Recognition of a DUF4440 protein by a designed minibinder

The target was a DUF4440 domain-containing protein from Phyllobacteriaceae, possibly represented here by a single domain. Its site comprised strands, adjoining loops and part of a helix, with both hydrophobic and charged side chains.

Target sequence: MRKETMSGFSEFMKIREAAAEAFTRGKTGEVVALSTSQEPASFFGPDGNILRGAAGVRSAYDEGGSQFGAGGDSRFEIVHAAEGGDIAYWAGVQEAVVEIGGRRVAMSLRVTELFRRENGEWKLVHRHADALRTDE

Starting binder, 89 residues: EERTPKREVDETYRVRYIDDDDDELKEITLNVNAIQYDDGSITITATDADDPDKRYTATPKNAPGGFVELVDDDGDSLVLAFFDSLFRR

All structures and binding effects described here were predicted by computation, not found by experiment. Each mutant of the binder was made from, and compared with, the best design so far, called the parent sequence.

1. The mutant with p.Glu69Met, p.Asp84Val and p.Ser85Gly ranked higher and became the parent sequence. Strand residue Glu69 had lacked steady contacts, whereas methionine packed against target Ile100 and Gly101. In the helix, Val84 removed a negative charge beside target Asp47, although Gly85 lost serine's backbone hydrogen bond to that residue. Added hydrophobic contact and reduced repulsion were both plausible explanations.

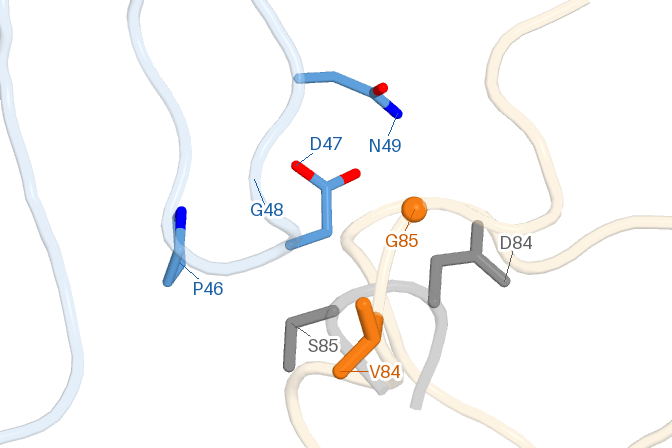
Edits p.Asp84Val and p.Ser85Gly near target Asp47 and Asn49, with old side chains gray, new ones orange and target residues blue. Throughout, dashed lines are the polar contacts of just the one model drawn; the description keeps to bonds found in a majority of the models.

2. Combining p.Pro64Ile and p.Phe83Arg was expected to hurt considerably. Loop residue 64 kept its backbone hydrogen bond to target Gln67, while position 83 lost a marginal contact with target Asp47. Binder Arg88 also lost its hydrogen bond to target Asn49. These modest changes did not fully explain so large a decline.

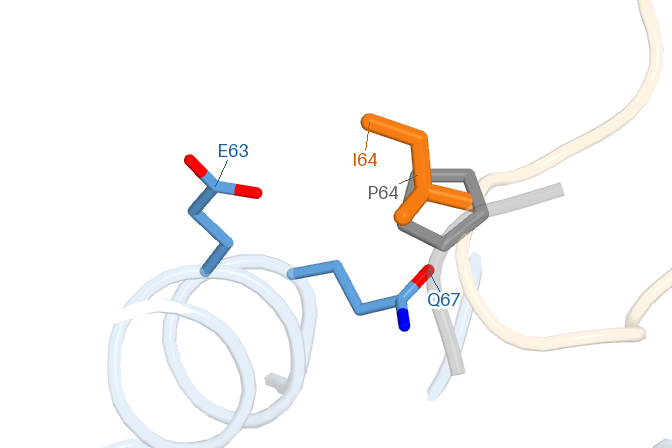
Edit p.Pro64Ile with target Glu63 and Gln67.

3. With p.Asn62Lys, p.Pro64Ile and p.Phe83Arg, the design ranked lower. Ile64 both bonded to and packed against target Gln67, and Arg83 grazed target Pro46. The hydrogen bond to target Asn49 passed from binder Arg88 to the backbone of binder Arg89. Lys62, the only difference from mutant 2, apparently softened the decline without any steady contact of its own.

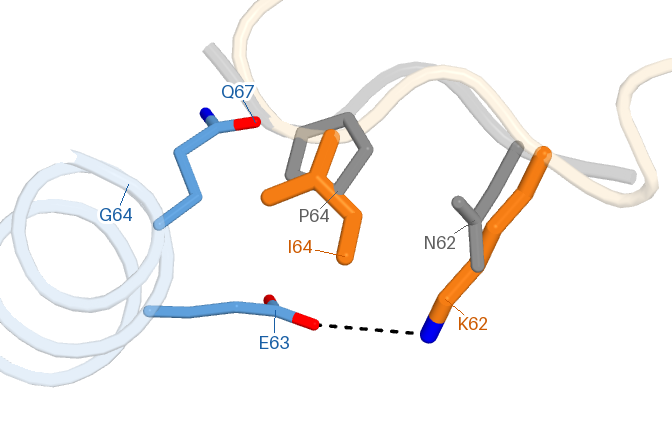
Edits p.Pro64Ile and p.Asn62Lys near target Glu63, Gly64 and Gln67.

4. The pair p.Pro64Ile and p.Asp73Glu underperformed badly in silico. In the parent sequence, Pro64 had bonded to target Gln67, while loop residue Asp73 had no steady partner. The mutant could not be placed reliably on the target, so its contacts remained uncertain.

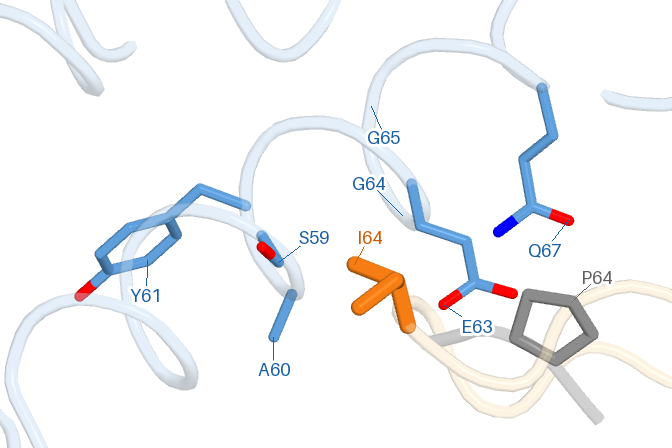
Edit p.Pro64Ile overlaid on the earlier design's pose, near target Glu63 and Gln67.

5. A mutant carrying p.Thr59Ser, p.Asn62Lys and p.Pro64Ile was expected to be a weaker binder. Position 59 stayed out of contact. Lys62 gained a salt bridge to target Glu63, and Ile64 packed against target Glu63 and Gln67 while keeping its backbone bond. The added contacts could not explain the result; losing proline's restraint on the loop may have outweighed them.

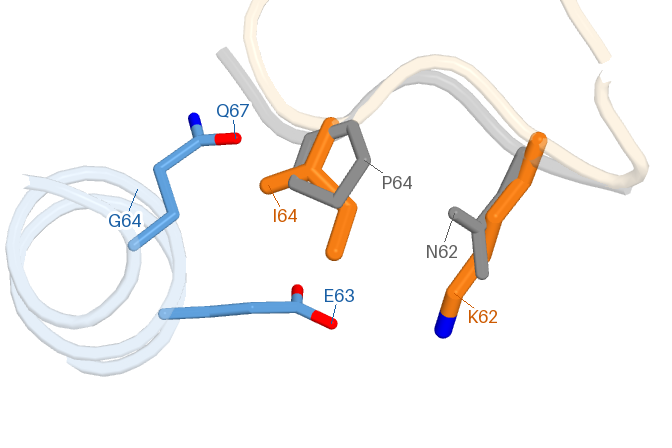
Edits p.Pro64Ile and p.Asn62Lys with target Glu63, Gly64 and Gln67.

6. Edits p.Arg16Tyr and p.Phe87His together ranked far lower. In the first strand, Tyr16 preserved backbone pairing and packing with target Ala106 but lost arginine's hydrogen bond to target Ser108. Helical His87 gained only a glancing contact with target Asp47. Arginine's long, flexible hydrogen-bond donor probably suited this spot better than a rigid ring.

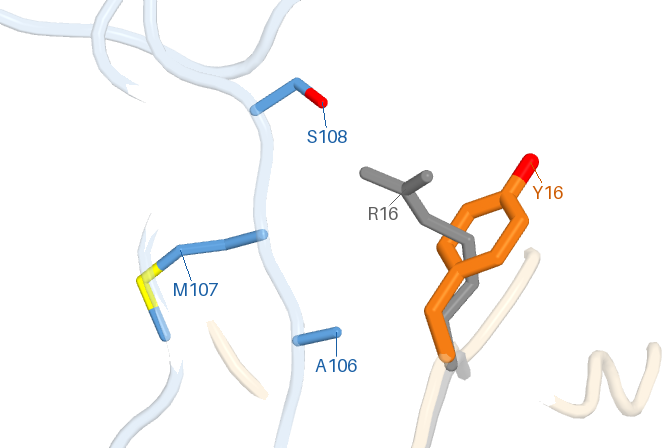
Edit p.Arg16Tyr with target Ala106, Met107 and Ser108.

7. The combination of p.Pro64Ile and p.Ala81Leu was expected to be a much weaker binder. In the sixth strand, Leu81 packed against target Val105 and Met107, where alanine had only brushed the former. However, Ile64 lost its bond to target Gln67, and binder Phe67 withdrew from target Val98 and Met107, suggesting that the loop edit had unsettled the neighbouring hydrophobic contacts.

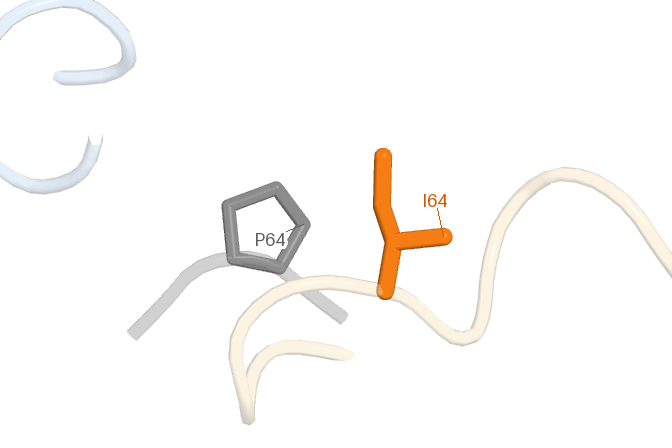
Edit p.Pro64Ile, with the old binder overlaid on the new pose and no target residue near enough to draw.

8. Together, p.Ala81Leu and p.Phe83Arg outperformed the parent sequence in silico and were carried forward. Leu81 reached beyond alanine to target Pro46, Asp47 and Met107, as binder Phe82 gave up target Pro46, Met107 and Leu109. Arg83 only grazed target Pro46 and Asp47, although its charge may have suited the aspartate. Target Arg103 gained a salt bridge from binder Asp20 and packing from binder Met69. Both edits had earlier appeared in lower-ranked mutants alongside p.Pro64Ile, casting further suspicion on that edit.

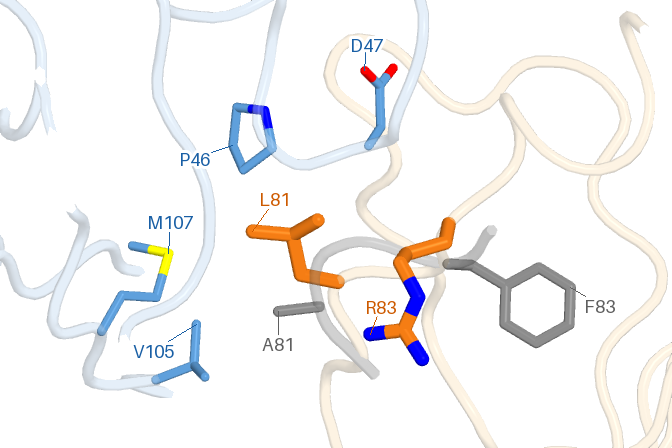
Edits p.Ala81Leu and p.Phe83Arg with target Pro46, Asp47, Val105 and Met107.

9. Introducing p.Arg14Pro, p.Ile18Val and p.Met69Glu was expected to hurt. Val18 retained isoleucine's contacts with target Val97 and Arg104. Pro14, however, lost the hydrogen bond to target Thr134, and Glu69 abandoned target Ile100 and Arg103, consistent with a preference for a nonpolar side chain there. Binder Asp20 also lost its salt bridge to target Arg103.

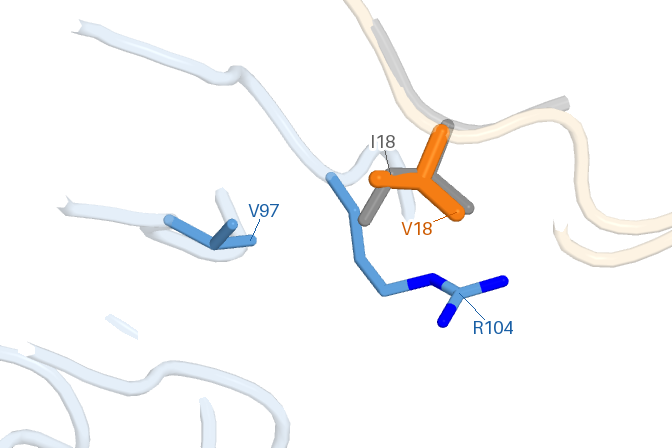
Edit p.Ile18Val with target Val97 and Arg104.

10. The mutant with p.Asp38Ser, p.Ile44Leu and p.Asp74Asn ranked about level with the parent sequence, which was retained. Neither the two loop positions nor strand position 44 contacted the target steadily before or after, which probably explained their tolerance.

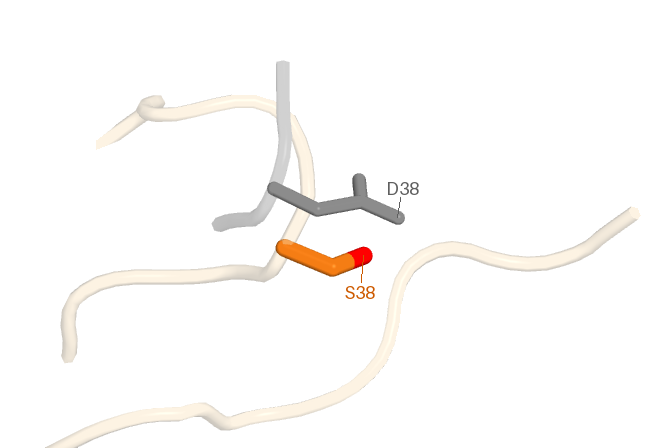
Edit p.Asp38Ser, with no target residue near enough to draw.

11. Pairing p.Asp38Ser with p.Pro64Ile ranked far lower. Pro64 had packed against target Glu63 and bonded to target Gln67, whereas isoleucine merely skimmed the latter. Binder Phe67 lost target Gln67, and binder Met69 lost target Ile100 and Arg103. Since Ser38 made no steady contact and had been tolerated in mutant 10, removal of proline was the likely cause.

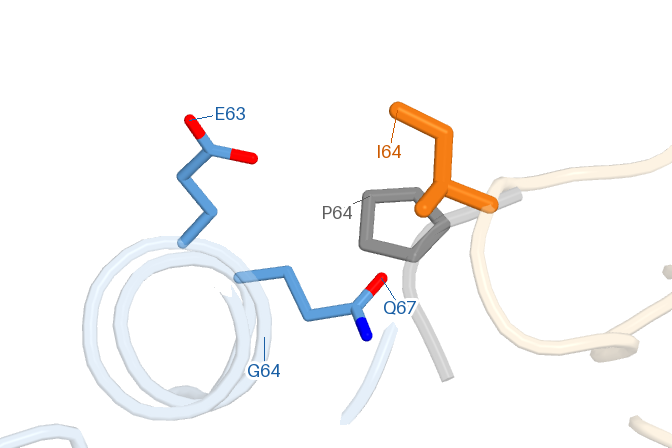
Edit p.Pro64Ile beside target Glu63, Gly64 and Gln67.

12. Edits p.Tyr17Gln, p.Met69Leu and p.Arg88Tyr underperformed in silico. Strand residue 17 traded faint contacts with target residues 104 to 106 for packing against target Arg103, which lost its salt bridge to binder Asp20. Branched Leu69 scarcely reached target Ile100, and Tyr88 lost arginine's hydrogen bond and packing with target Asn49. Long, flexible side chains may have mattered at both 69 and 88.

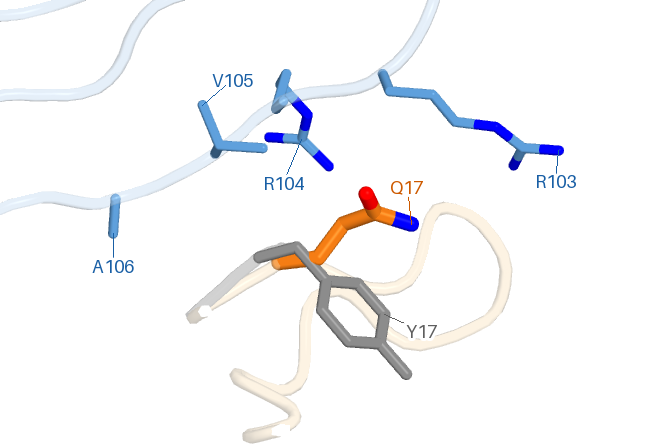
Edit p.Tyr17Gln with target Arg103, Arg104, Val105 and Ala106.

13. With p.Leu25Tyr, p.Leu81Lys and p.Gly85Tyr, the design was expected to be a weaker binder. Strand residue 25 packed more closely against target Ala106. Lys81 kept target Pro46 and Met107 but lost target Asp47, placing a charge in largely nonpolar surroundings. Tyr85 packed against target Asp47 and Asn49 but forfeited the backbone bond to that aspartate, which glycine made in the current parent sequence. Its bulk may have displaced the helix.

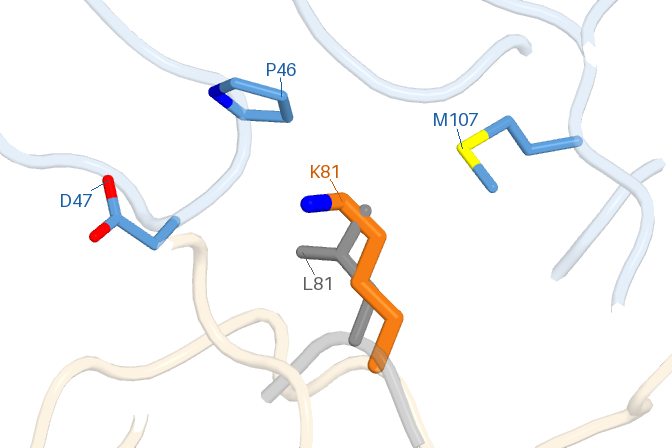
Edit p.Leu81Lys with target Pro46, Asp47 and Met107.

14. The mutant bearing p.Arg7Lys, p.Thr47Ile and p.Val84Pro ranked lower. Binder strand positions 7 and 47 remained out of contact. Val84 had packed against target Asp47 and bonded to its backbone; proline, which lacks an amide hydrogen, kept only faint contacts. Binder Gly85 lost its backbone bond too, suggesting that the helix had come loose from this target loop.

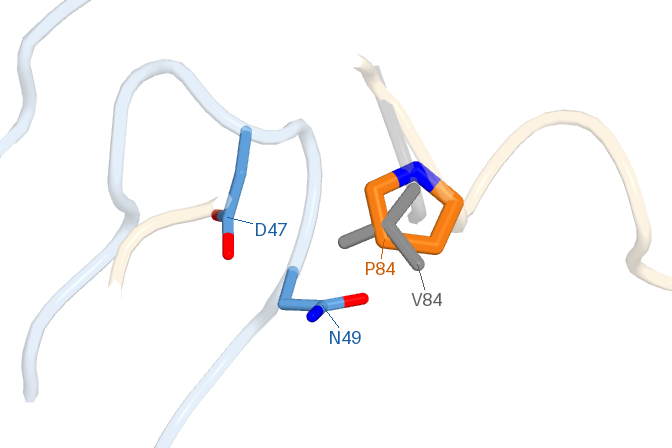
Edit p.Val84Pro with target Asp47 and Asn49.

15. The set p.Ile18Pro, p.Asp20Trp and p.Arg89Leu was expected to hurt. Pro18 still packed against target Val97 and Arg104 but lost backbone pairing with the latter. Neutral Trp20 gave up aspartate's salt bridges to target Arg103 and Arg104, while terminal position 89 stayed out of contact. Disrupted strand pairing and lost charge complementarity were both plausible causes.

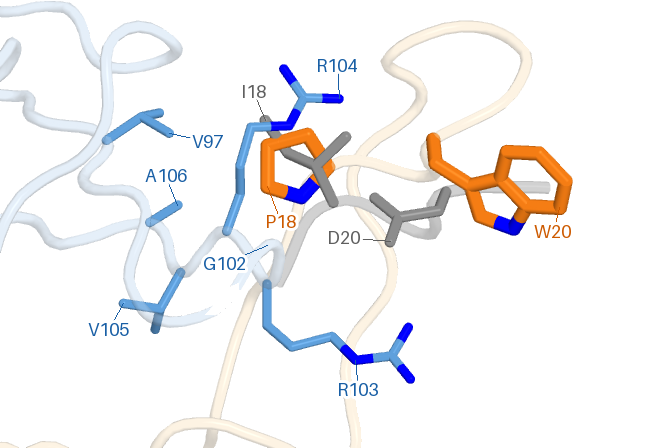
Edits p.Ile18Pro and p.Asp20Trp with target Val97, Arg103 and Arg104.

16. Edits p.Arg16Phe and p.Leu81Val underperformed heavily in silico. Phe16 kept its contacts with target Ala106 and gained target Arg133 but, like tyrosine earlier, lost the hydrogen bond to target Ser108. The shorter Val81 no longer reached target Met107, and the bond from binder Arg88 to target Asn49 disappeared. Either edit could have contributed.

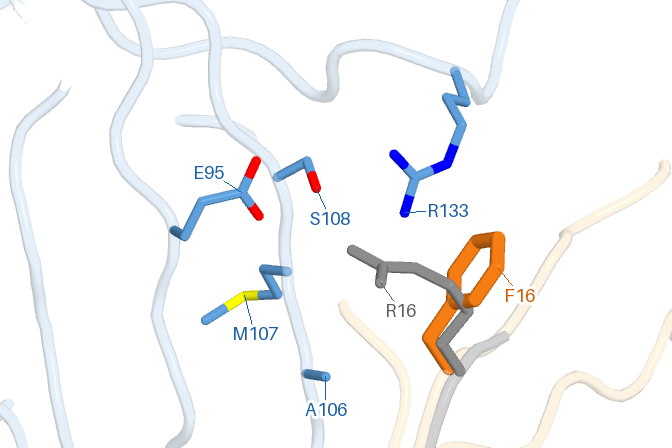
Edit p.Arg16Phe with target Ala106, Ser108 and Arg133.

Mutant 8 was the best design overall, carrying p.Glu69Met, p.Ala81Leu, p.Phe83Arg, p.Asp84Val and p.Ser85Gly. It ranked far higher than the starting binder, and its interface was predicted with confidence.

Final sequence: EERTPKREVDETYRVRYIDDDDDELKEITLNVNAIQYDDGSITITATDADDPDKRYTATPKNAPGGFVMLVDDDGDSLVLLFRVGLFRR

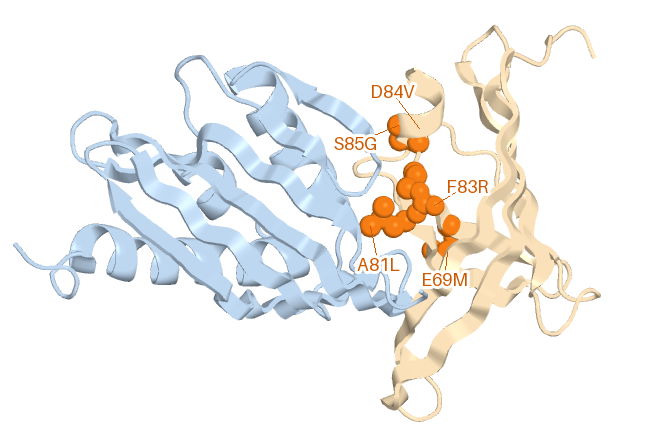
The final complex, with the target pale blue, the binder pale orange and side chains differing from the start as orange spheres.

The predictions favored a binder strand paired with target Arg104 and Ala106 through Arg16 and Ile18, with binder Arg14 and Arg16 hydrogen-bonding to target Thr134 and Ser108. Acidic binder residues complemented the target's arginines, Asp20 meeting Arg103 and Arg104, and Asp23 meeting Arg104. Hydrophobic Phe67, Met69, Val79 and Leu81 of the binder covered the surface around target Ile100, Val105 and Met107, with binder Pro64 probably steadying the adjacent loop. Target Asp47 and Asn49 were met by an uncharged residue at binder position 84, a small one at 85 and arginine at 88, all donating or sharing hydrogen bonds. Although edits were never tested singly against a parent sequence, the predictions argued against isoleucine at binder position 64, aromatic rings at 16, proline at 14, 18 or 84, an acid at 69 or 84, and a shorter or charged side chain at 81.